Mutating a minibinder against a bacterial methyltransferase

The target is a class I SAM-dependent methyltransferase from Brevibacillus centrosporus, or possibly one domain of it.

Target sequence: MFNESSFTIPTAHLTSGTVYALDMEPQILSLLQEKVQREGLENVTYVEGIIEDIPLPNEAVRNVITSLVLHEVETLAKGLQETHRVLMPGGTSFCLEWGKKTTEQGPPLHHRIASDELEEQMKKEGFEVITRDYPTESHYILIVQKNRSQ

Starting binder, 67 residues: MTREERKERVKRELRAKKKAVREKAKENGLSSKQYLALLKYKSIEQLFKLFPDSDDDEVLIIENLEQ

Here is the predicted structure of the unmutated complex.
């Protein structure tokens, strides 16, 4: 049960600030809400939307977490632009994705984004790459940062 | 419960969950569910590196909840 939930519950334990959980499917958000309530957490806000049009103001969050979702975004550049827009200066985006190679599990190869390709797209959209990590042979993590204001 | 106590609880739970998956894998190798569970636990450990002692950061999460 816990391993089938999300990054949301651990994150909500780690900050007292608001955690916005965004999904396009309201039934998914309702299931997440039930799990969050069982944990006694009160700092999660559920947002119906898509990454290409995030219903949050400019510079609303310090961190964005995308997990196994970027390969499904229709317009990746627009999703990254929205991520950049909602991050405060110096804020970070944490991205977990499938590497671009055939594996027994995971999305079709043509949906996958090579780590070098995602890095190039992130740099185009005003991010600096801070960390690269490979938690498995089939996945990568990129942590990128929005430039701080002067 | 203080923020530091919550952090330690999350760290302890992650260690226990990783250990349980690894013990089960010694018998039969990793199933698809176990593989994804280890991925998630390792990824959450990297999240600890993003959260310094500031305890009121706002966070946006977009994730595939159906895996």
């Amino acid at each position: 049960m816990f391993n089938e939930s999300s990054f949301t519950i651990p994150t909500a334990h780690l900050t007292s600030g608001t955690v916005y959980a965004l999904d396009m499917e309201p039934q998914i958000l309702s299931l997440l809400q039930e799990k969050v309530q069982r944990e006694g957490l009160e700092n999660v806000t559920y947002v119906e939307g898509i990454i290409e049009d995030i219903p949050l103001p400019n510079e609303a969050v310090r961190n964005v977490i995308t997990s196994l979702v970027l390969h499904e975004v229709e317009t990746l550049a627009k999703g990254l632009q929205e991520t950049h827009r909602v991050l405060m200066p110096g804020g970070t985006s944490f991205c977990l994705e499938w590497g671009k190679k055939t594996t027994e599990q995971g999305p079709p190869l043509h949906h996958r984004i090579a780590s070098d390709e995602l890095e190039e797209q992130m740099k185009k959209e005003g991010f600096e790459v801070i960390t690269r990590d490979y938690p498995t042979e089939s996945h990568y993590i990129l942590i990128v940062q929005k430039n701080r204001s002067q | 419960m203080t923020r530091e106590e919550r952090k330690e609880r999350v760290k302890r739970e992650l260690r226990a969950k990783k250990k349980a998956v690894r013990e089960k894998a010694k018998e039969n190798g990793l199933s698809s569910k176990q593989y994804l569970a280890l991925l998630k636990y390792k990824s959450i450990e990297q999240l600890f590196k993003l959260f310094p002692d500031s305890d009121d950061d706002e966070v946006l999460i977009i994730e595939n909840l159906e895996q």

The binder has two helices and a short strand. The strand, residues 59 to 63, joins the target's sheet, making backbone hydrogen bonds with target T18, Y20 and L22 on one side and N63, I65 and S67 on the other. The second helix covers a largely hydrophobic surface around target F7, F94 and L96, while the first lies by target H13 and L14. All structures and outcomes here are computed by a prediction model, not measured in an assay. Mutations are always in the binder, and each variant is built on and compared with the running best, initially the starting design.

The first variant changes K to F at position 33, S to W at 43 and L to K at 60. Binder K33 has no lasting contact, S43 touches target F7, and L60 sits among target Y20, L22, I54, L56, V61 and V64. The variant scores far below the start, and the model cannot place it reliably. Burying a charge at 60 is probably costly, though tryptophan may also crowd position 43.

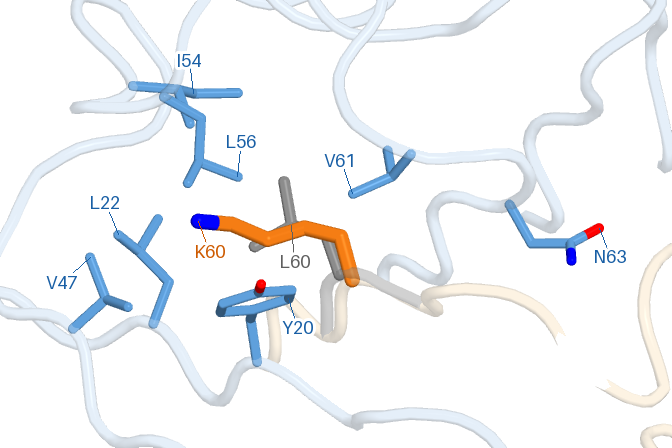
L to K at position 60 near target Y20, L22, I54 and L56, with the old side chain gray, the new one orange and target residues blue. Throughout, dashed lines are the polar contacts of just the one model drawn; some don't hold up in repeat predictions, and the text doesn't count them.

Next come K to I at position 17 and K to M at 42. The first lysine rests against target F2; the second touches target P135 and hydrogen-bonds to its backbone. The pair is predicted to bind more weakly. Neither replacement keeps a steady contact, and binder Q46 loses its bond to target D133. Methionine's side chain cannot donate a hydrogen bond, which may explain part of the loss.

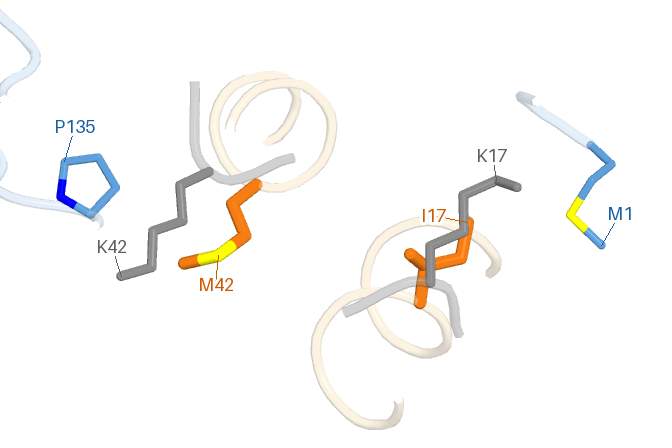
K to I at position 17 and K to M at 42, with target M1 and P135 and the old binder laid onto the new pose.

In the first helix, K to E at position 7 and V to A at 10 replace residues touching target L14 and H13, respectively. This variant ranks far worse and has no dependable pose. Both replacements offer less hydrocarbon, so the helix may lose its hold here.

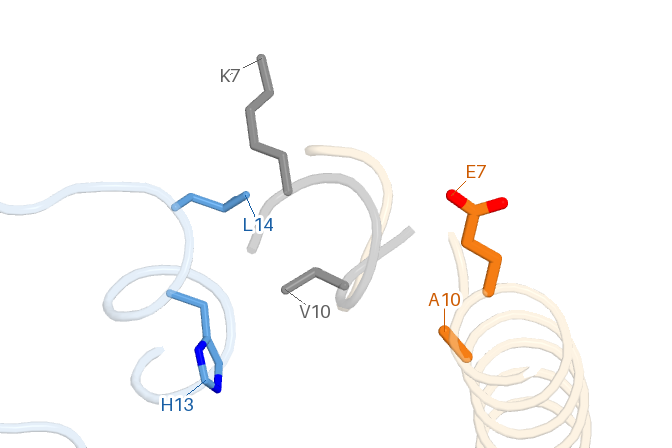
K to E at position 7 and V to A at 10 by target H13 and L14, with the variant laid onto the earlier pose.

L to M at position 50 is paired with E to V at 63. Binder L50 contacts target F94 and I143, and E63 hydrogen-bonds to target S6, T8 and the backbone of F7. The pair is predicted to destabilize the complex greatly, leaving its geometry uncertain. Valine cannot make those side-chain bonds, a plausible cause, although the methionine is not tested separately.

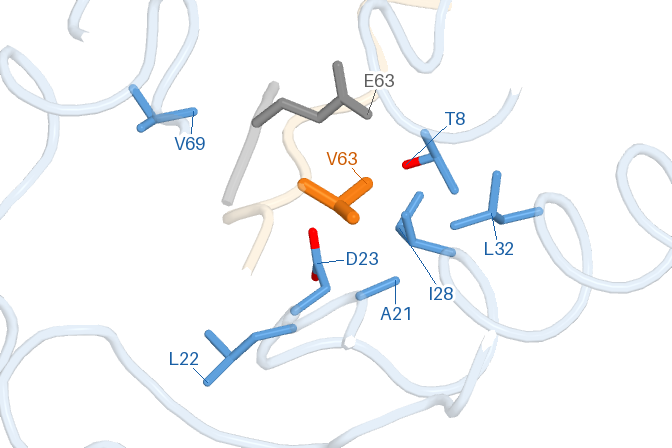
E to V at position 63, with target T8, D23 and V69.

The next variant has S to Y at position 32, L to I at 47 and E to D at 58. Binder S32 hydrogen-bonds to target Q105, L47 touches target F7, I65 and F94, and E58 lies against target V61. It is predicted to bind more tightly. Binder Y32 leans on Q105, I47 keeps the same partners, and D58 adds a hydrogen bond to the backbone of target T18. The shorter acid may suit that spot, but the credit cannot be divided. All three mutations enter the running best.

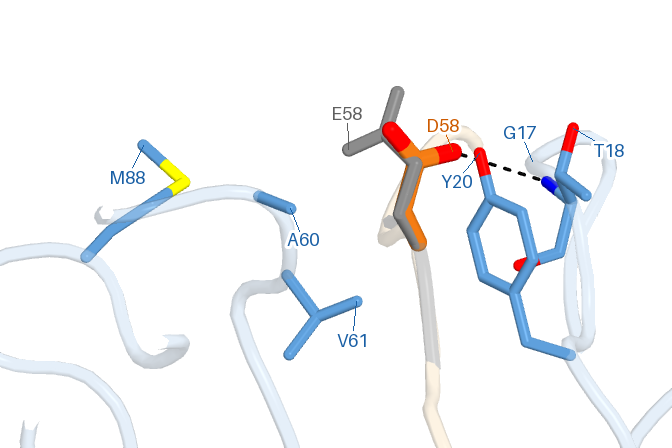
E to D at position 58, with target T18, Y20 and V61.

F to V at position 48, I to A at 62 and L to P at 65 follow. Binder F48 touches target L14, I62 nests among target L22, I51, T66 and V69, and L65 meets target S6 and I28. The result ranks far worse, with no trustworthy placement. All three side chains shrink, and alanine in particular would likely leave a cavity beside the strand.

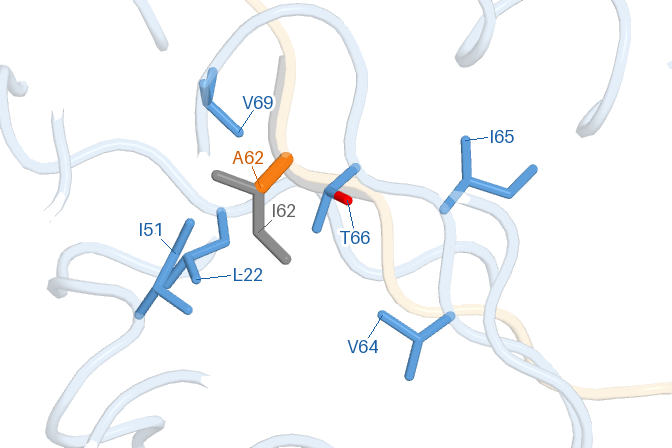
I to A at position 62, with target L22, I51, T66 and V69.

Another variant combines R to S at position 9, Q to E at 46 and D to E at 58. These residues hydrogen-bond to target H13, D133 and the T18 backbone, respectively. It scores far below the running best and cannot be positioned with confidence. The starting design docks with E58, so suspicion falls more on the lost arginine or on repulsion between binder E46 and target D133.

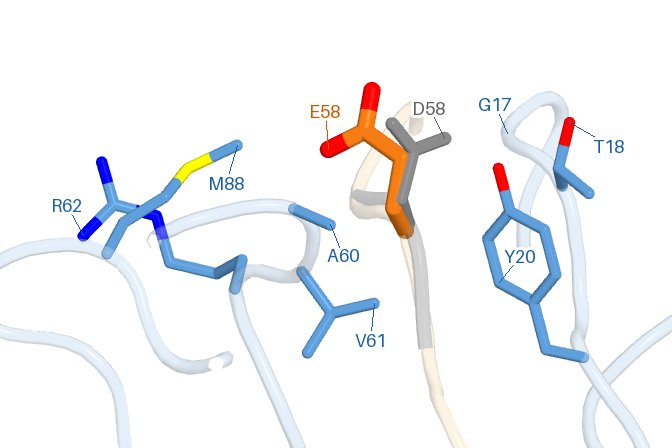
D to E at position 58, with target T18, V61 and R62.

R to L at position 3, Q to I at 46 and E to D at 63 are tried together. Binder R3 grazes target L14, Q46 touches target F94 and bonds to D133, and E63 bonds to target S6, F7 and T8. The combination is predicted to stabilize the complex. Binder L3 now rests on target L14 and T15, I46 lies against F94 and D133, and D63 keeps the bonds to S6 and F7. Added hydrophobic contact may outweigh the lost hydrogen bonds. This becomes the running best.

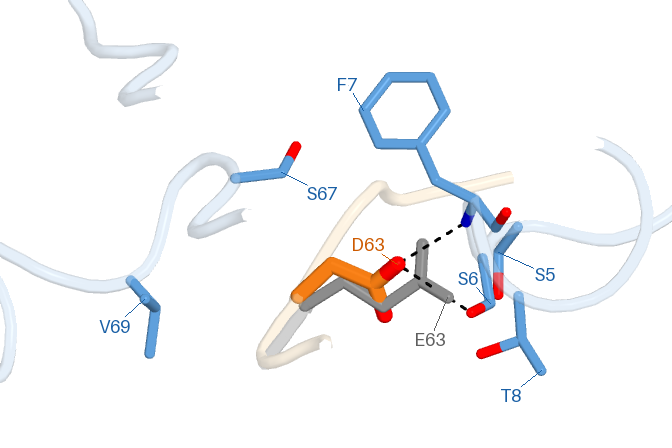
E to D at position 63, with target S6, F7, T8 and S67.

Next are K to L at position 17, I to T at 46 and L to Q at 65. Binder K17 touches target F2, I46 touches target F94 and D133, and the backbone of L65 bonds to target S5. Predicted binding is much weaker. The binder shifts: its L17 meets target H139, T46 meets target I143, and Q65 bonds to target S6. Its first helix also loses contacts with target H13, L14 and T15. So broad a rearrangement obscures which mutation is responsible.

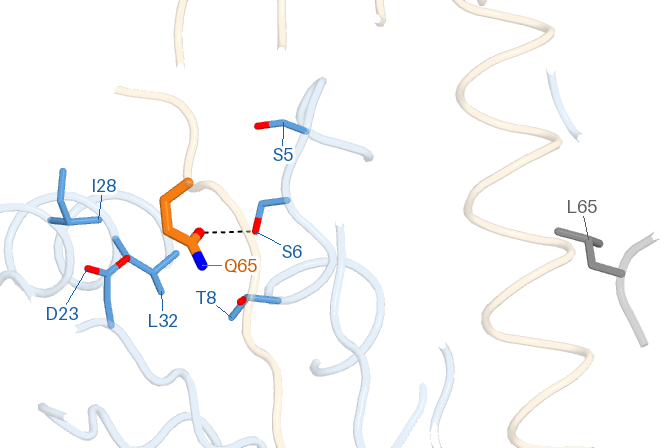
L to Q at position 65 near target S6, I28 and L32, with the old binder laid onto the new pose.

Within the strand, I to F at position 61 accompanies I to V at 62. Binder I61 contacts target T8, T11, V19 and I65, while I62 occupies the pocket containing target I51. The variant ranks far worse. Backbone pairing survives, but binder F61 trades T11 and V19 for target F7, and V62 no longer reaches I51. These pockets appear sensitive to side-chain size and shape.

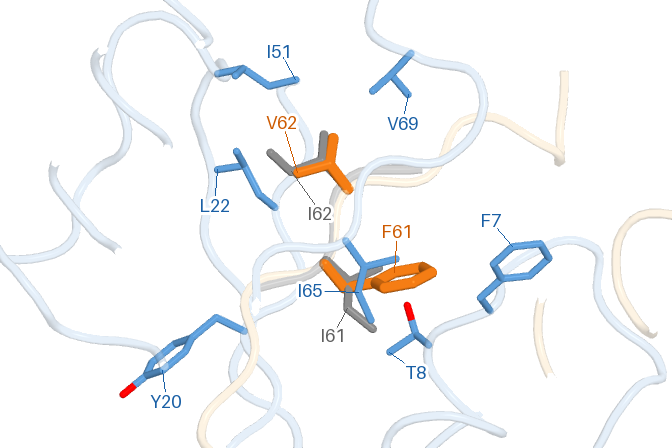
I to F at position 61 and I to V at 62, with target F7, T8, L22, I51 and I65.

The following variant makes I to S at position 46, L to K at 50 and V to I at 59. Binder I46 lies against target F94 and D133, L50 only brushes F94 and nearby residues, and V59 contacts target T11, N63 and I65. It is predicted to bind far worse. The pose moves, binder S46 loses steady contact, K50 bonds to target T131, and I59 exchanges I65 for target T15. Two polar replacements probably suit the surface around F94 poorly.

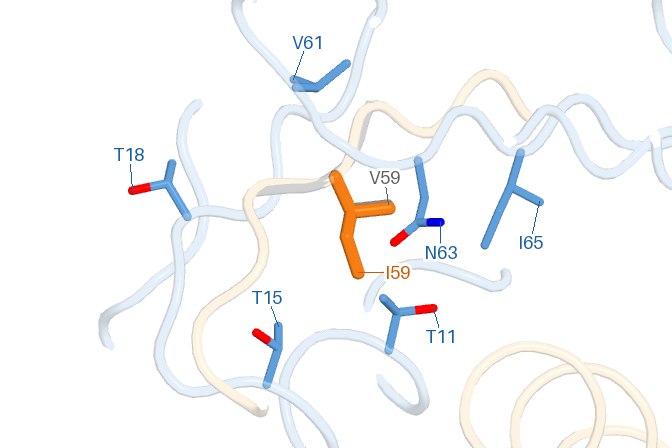
V to I at position 59, with target T11, T15, N63 and I65.

L to G at position 14, Y to E at 32 and F to H at 48 replace residues touching target F2, Q105 and L14, respectively. The score falls far below that of the running best. In a shifted pose, binder G14 and E32 have no regular partners, although H48 still meets target L14. Lost hydrophobic surface may contribute, as may glycine's tendency to loosen a helix.

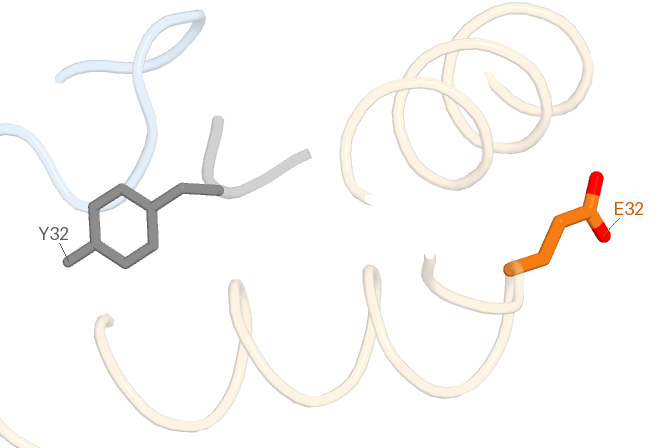
Y to E at position 32, with the old binder laid onto the new pose and no target residue close enough to draw.

Then come L to I at position 14, D to K at 57 and L to F at 60. Binder L14 touches target F2, D57 forms a salt bridge with target R62, and L60 fills the pocket by target Y20. These mutations are predicted to destabilize the complex strongly. Binder I14 loses its contact, and K57 puts a positive charge beside R62. Binder F60 keeps all of leucine's partners, so charge repulsion is the clearer suspect, though crowding remains possible.

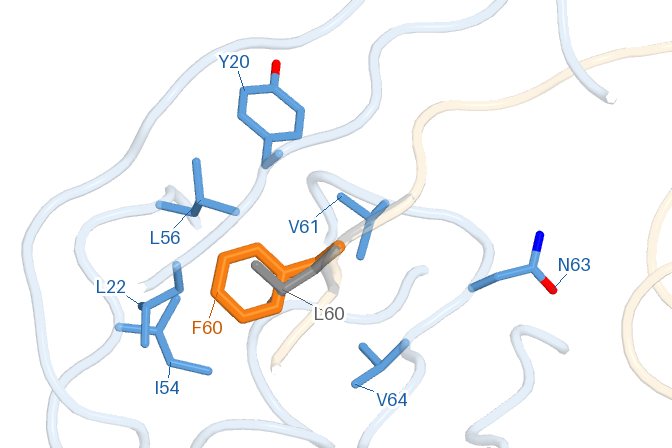
L to F at position 60, with target Y20, L22, I54, L56 and V64.

S to A at position 43 is combined with Q to V at 67. Binder S43 touches target F7, and Q67 only skims target S5. The variant ranks better. Binder A43 contacts target L96, V67 reaches target I28 and L31, and Y32 gains target W98. Alanine favors helices and spares a hydroxyl from hydrophobic surroundings, either of which could help. Both mutations are carried forward.

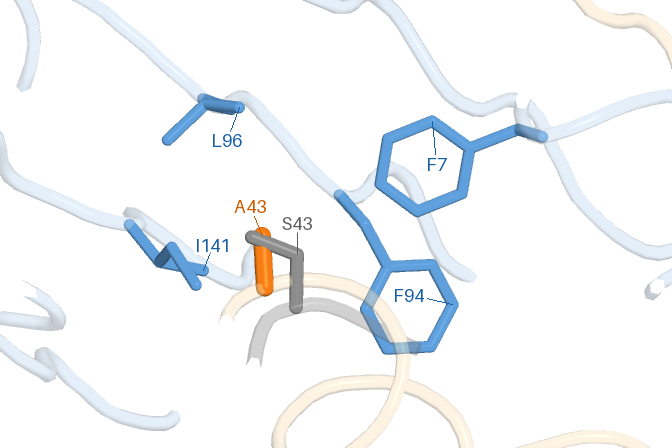
S to A at position 43, with target F7, F94, L96 and I141.

L to F at position 38 now joins a second test of F to V at 48 and L to P at 65. Binder L38 has no regular partner, F48 spans target P10, T11 and L14, and L65 touches target S6 and I28. Predicted binding is weaker. Binder F38 finds no partner, V48 keeps only L14, and P65 only I28, so reduced coverage is a likely cause. The pose persists, suggesting that alanine at 62 drove the earlier loss of a pose, although the background has since changed.

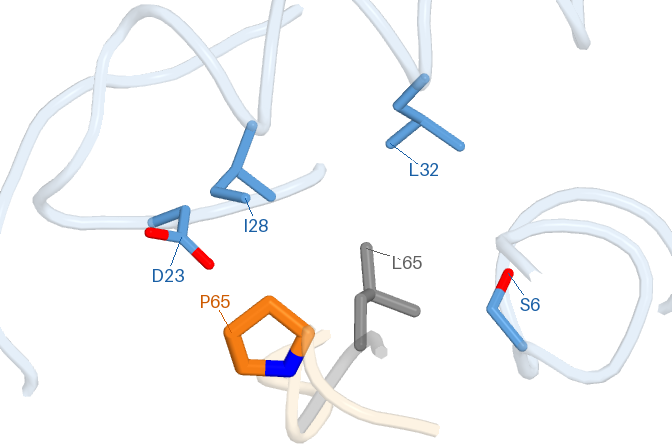
L to P at position 65, with target S6, I28 and L32.

Another variant has L to M at position 36, D to E at 63 and V to Q at 67. Binder L36 grazes target L68 and W98, D63 bonds to target S67 and the F7 backbone, and V67 touches target I28 and L31. It scores about level with the running best, which stays. Binder M36 meets W98, E63 bonds to target F7 and T8, and Q67 just brushes L31. Either acid seems workable at 63, though gains and losses may cancel.

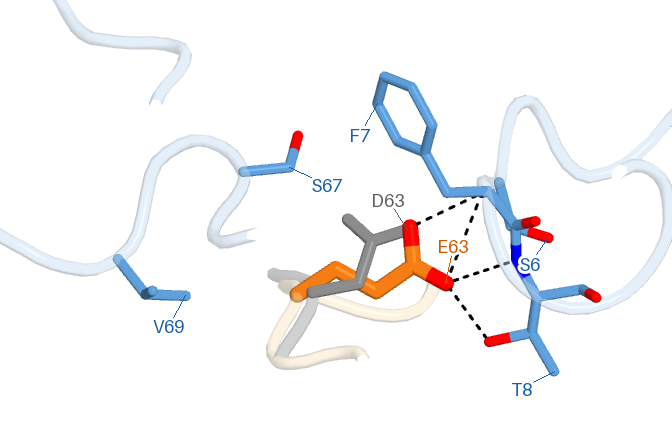
D to E at position 63, with target S6, F7, T8 and S67.

D to V at position 55 is also paired with V to Q at 67. Binder D55 bonds through its backbone to target T15 and S16, while V67 again starts against target I28 and L31. Predicted binding is essentially unchanged, and neither mutation is kept. Binder V55 preserves the bonds, which need no particular side chain, and Q67 has no steady contact. Giving up V67 twice without clear cost hints that A43 supplied the earlier gain, though no variant isolates it.

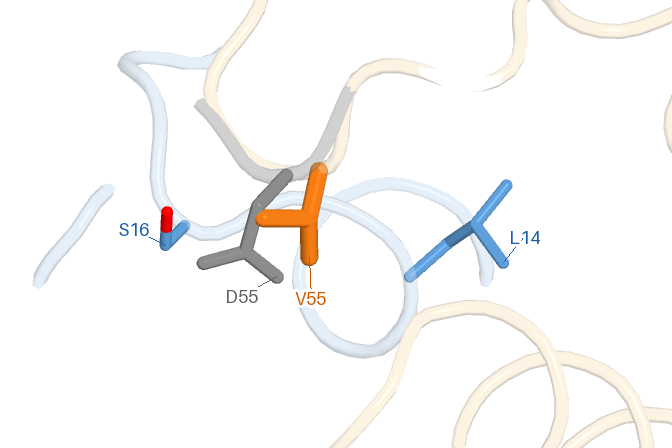
D to V at position 55, with target L14 and S16.

The best design overall ranks far better than the start and has a confidently predicted interface. It carries L3, Y32, A43, I46, I47, D58, D63 and V67.

Final binder: MTLEERKERVKRELRAKKKAVREKAKENGLSYKQYLALLKYKAIEIIFKLFPDSDDDDVLIIDNLEV

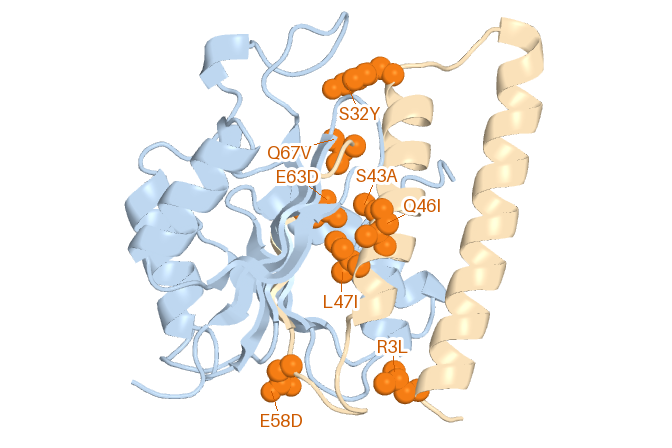
The final complex, with the target pale blue, the binder pale orange and side chains that differ from the start as orange spheres.

The predictions favor a binder that completes the target's sheet with well-fitted aliphatic side chains: V59, L60, I61 and I62. Variants that enlarge, shrink or charge these all rank far worse, though always with several mutations at once. Around the strand, the predictions favor acids: D57 by target R62, D58 by the target T18 backbone, and D or E at 63 to bond with the target F7 backbone. Binder positions 55 and 67 appear tolerant.

On the second helix, the favored pattern is a small A43 against target L96, hydrophobic I46, I47 and L50 over the surface around target F94, and a broad F48 across target P10, T11 and L14. Binder Y32 meets target W98 and Q105, K42 bonds to the target P135 backbone, and K7 and V10 on the first helix cover target L14. The changes to avoid, as far as these predictions show, are a buried charge at 60, a cavity at 62, a nonpolar residue at 63, and like charges facing target R62 or D133.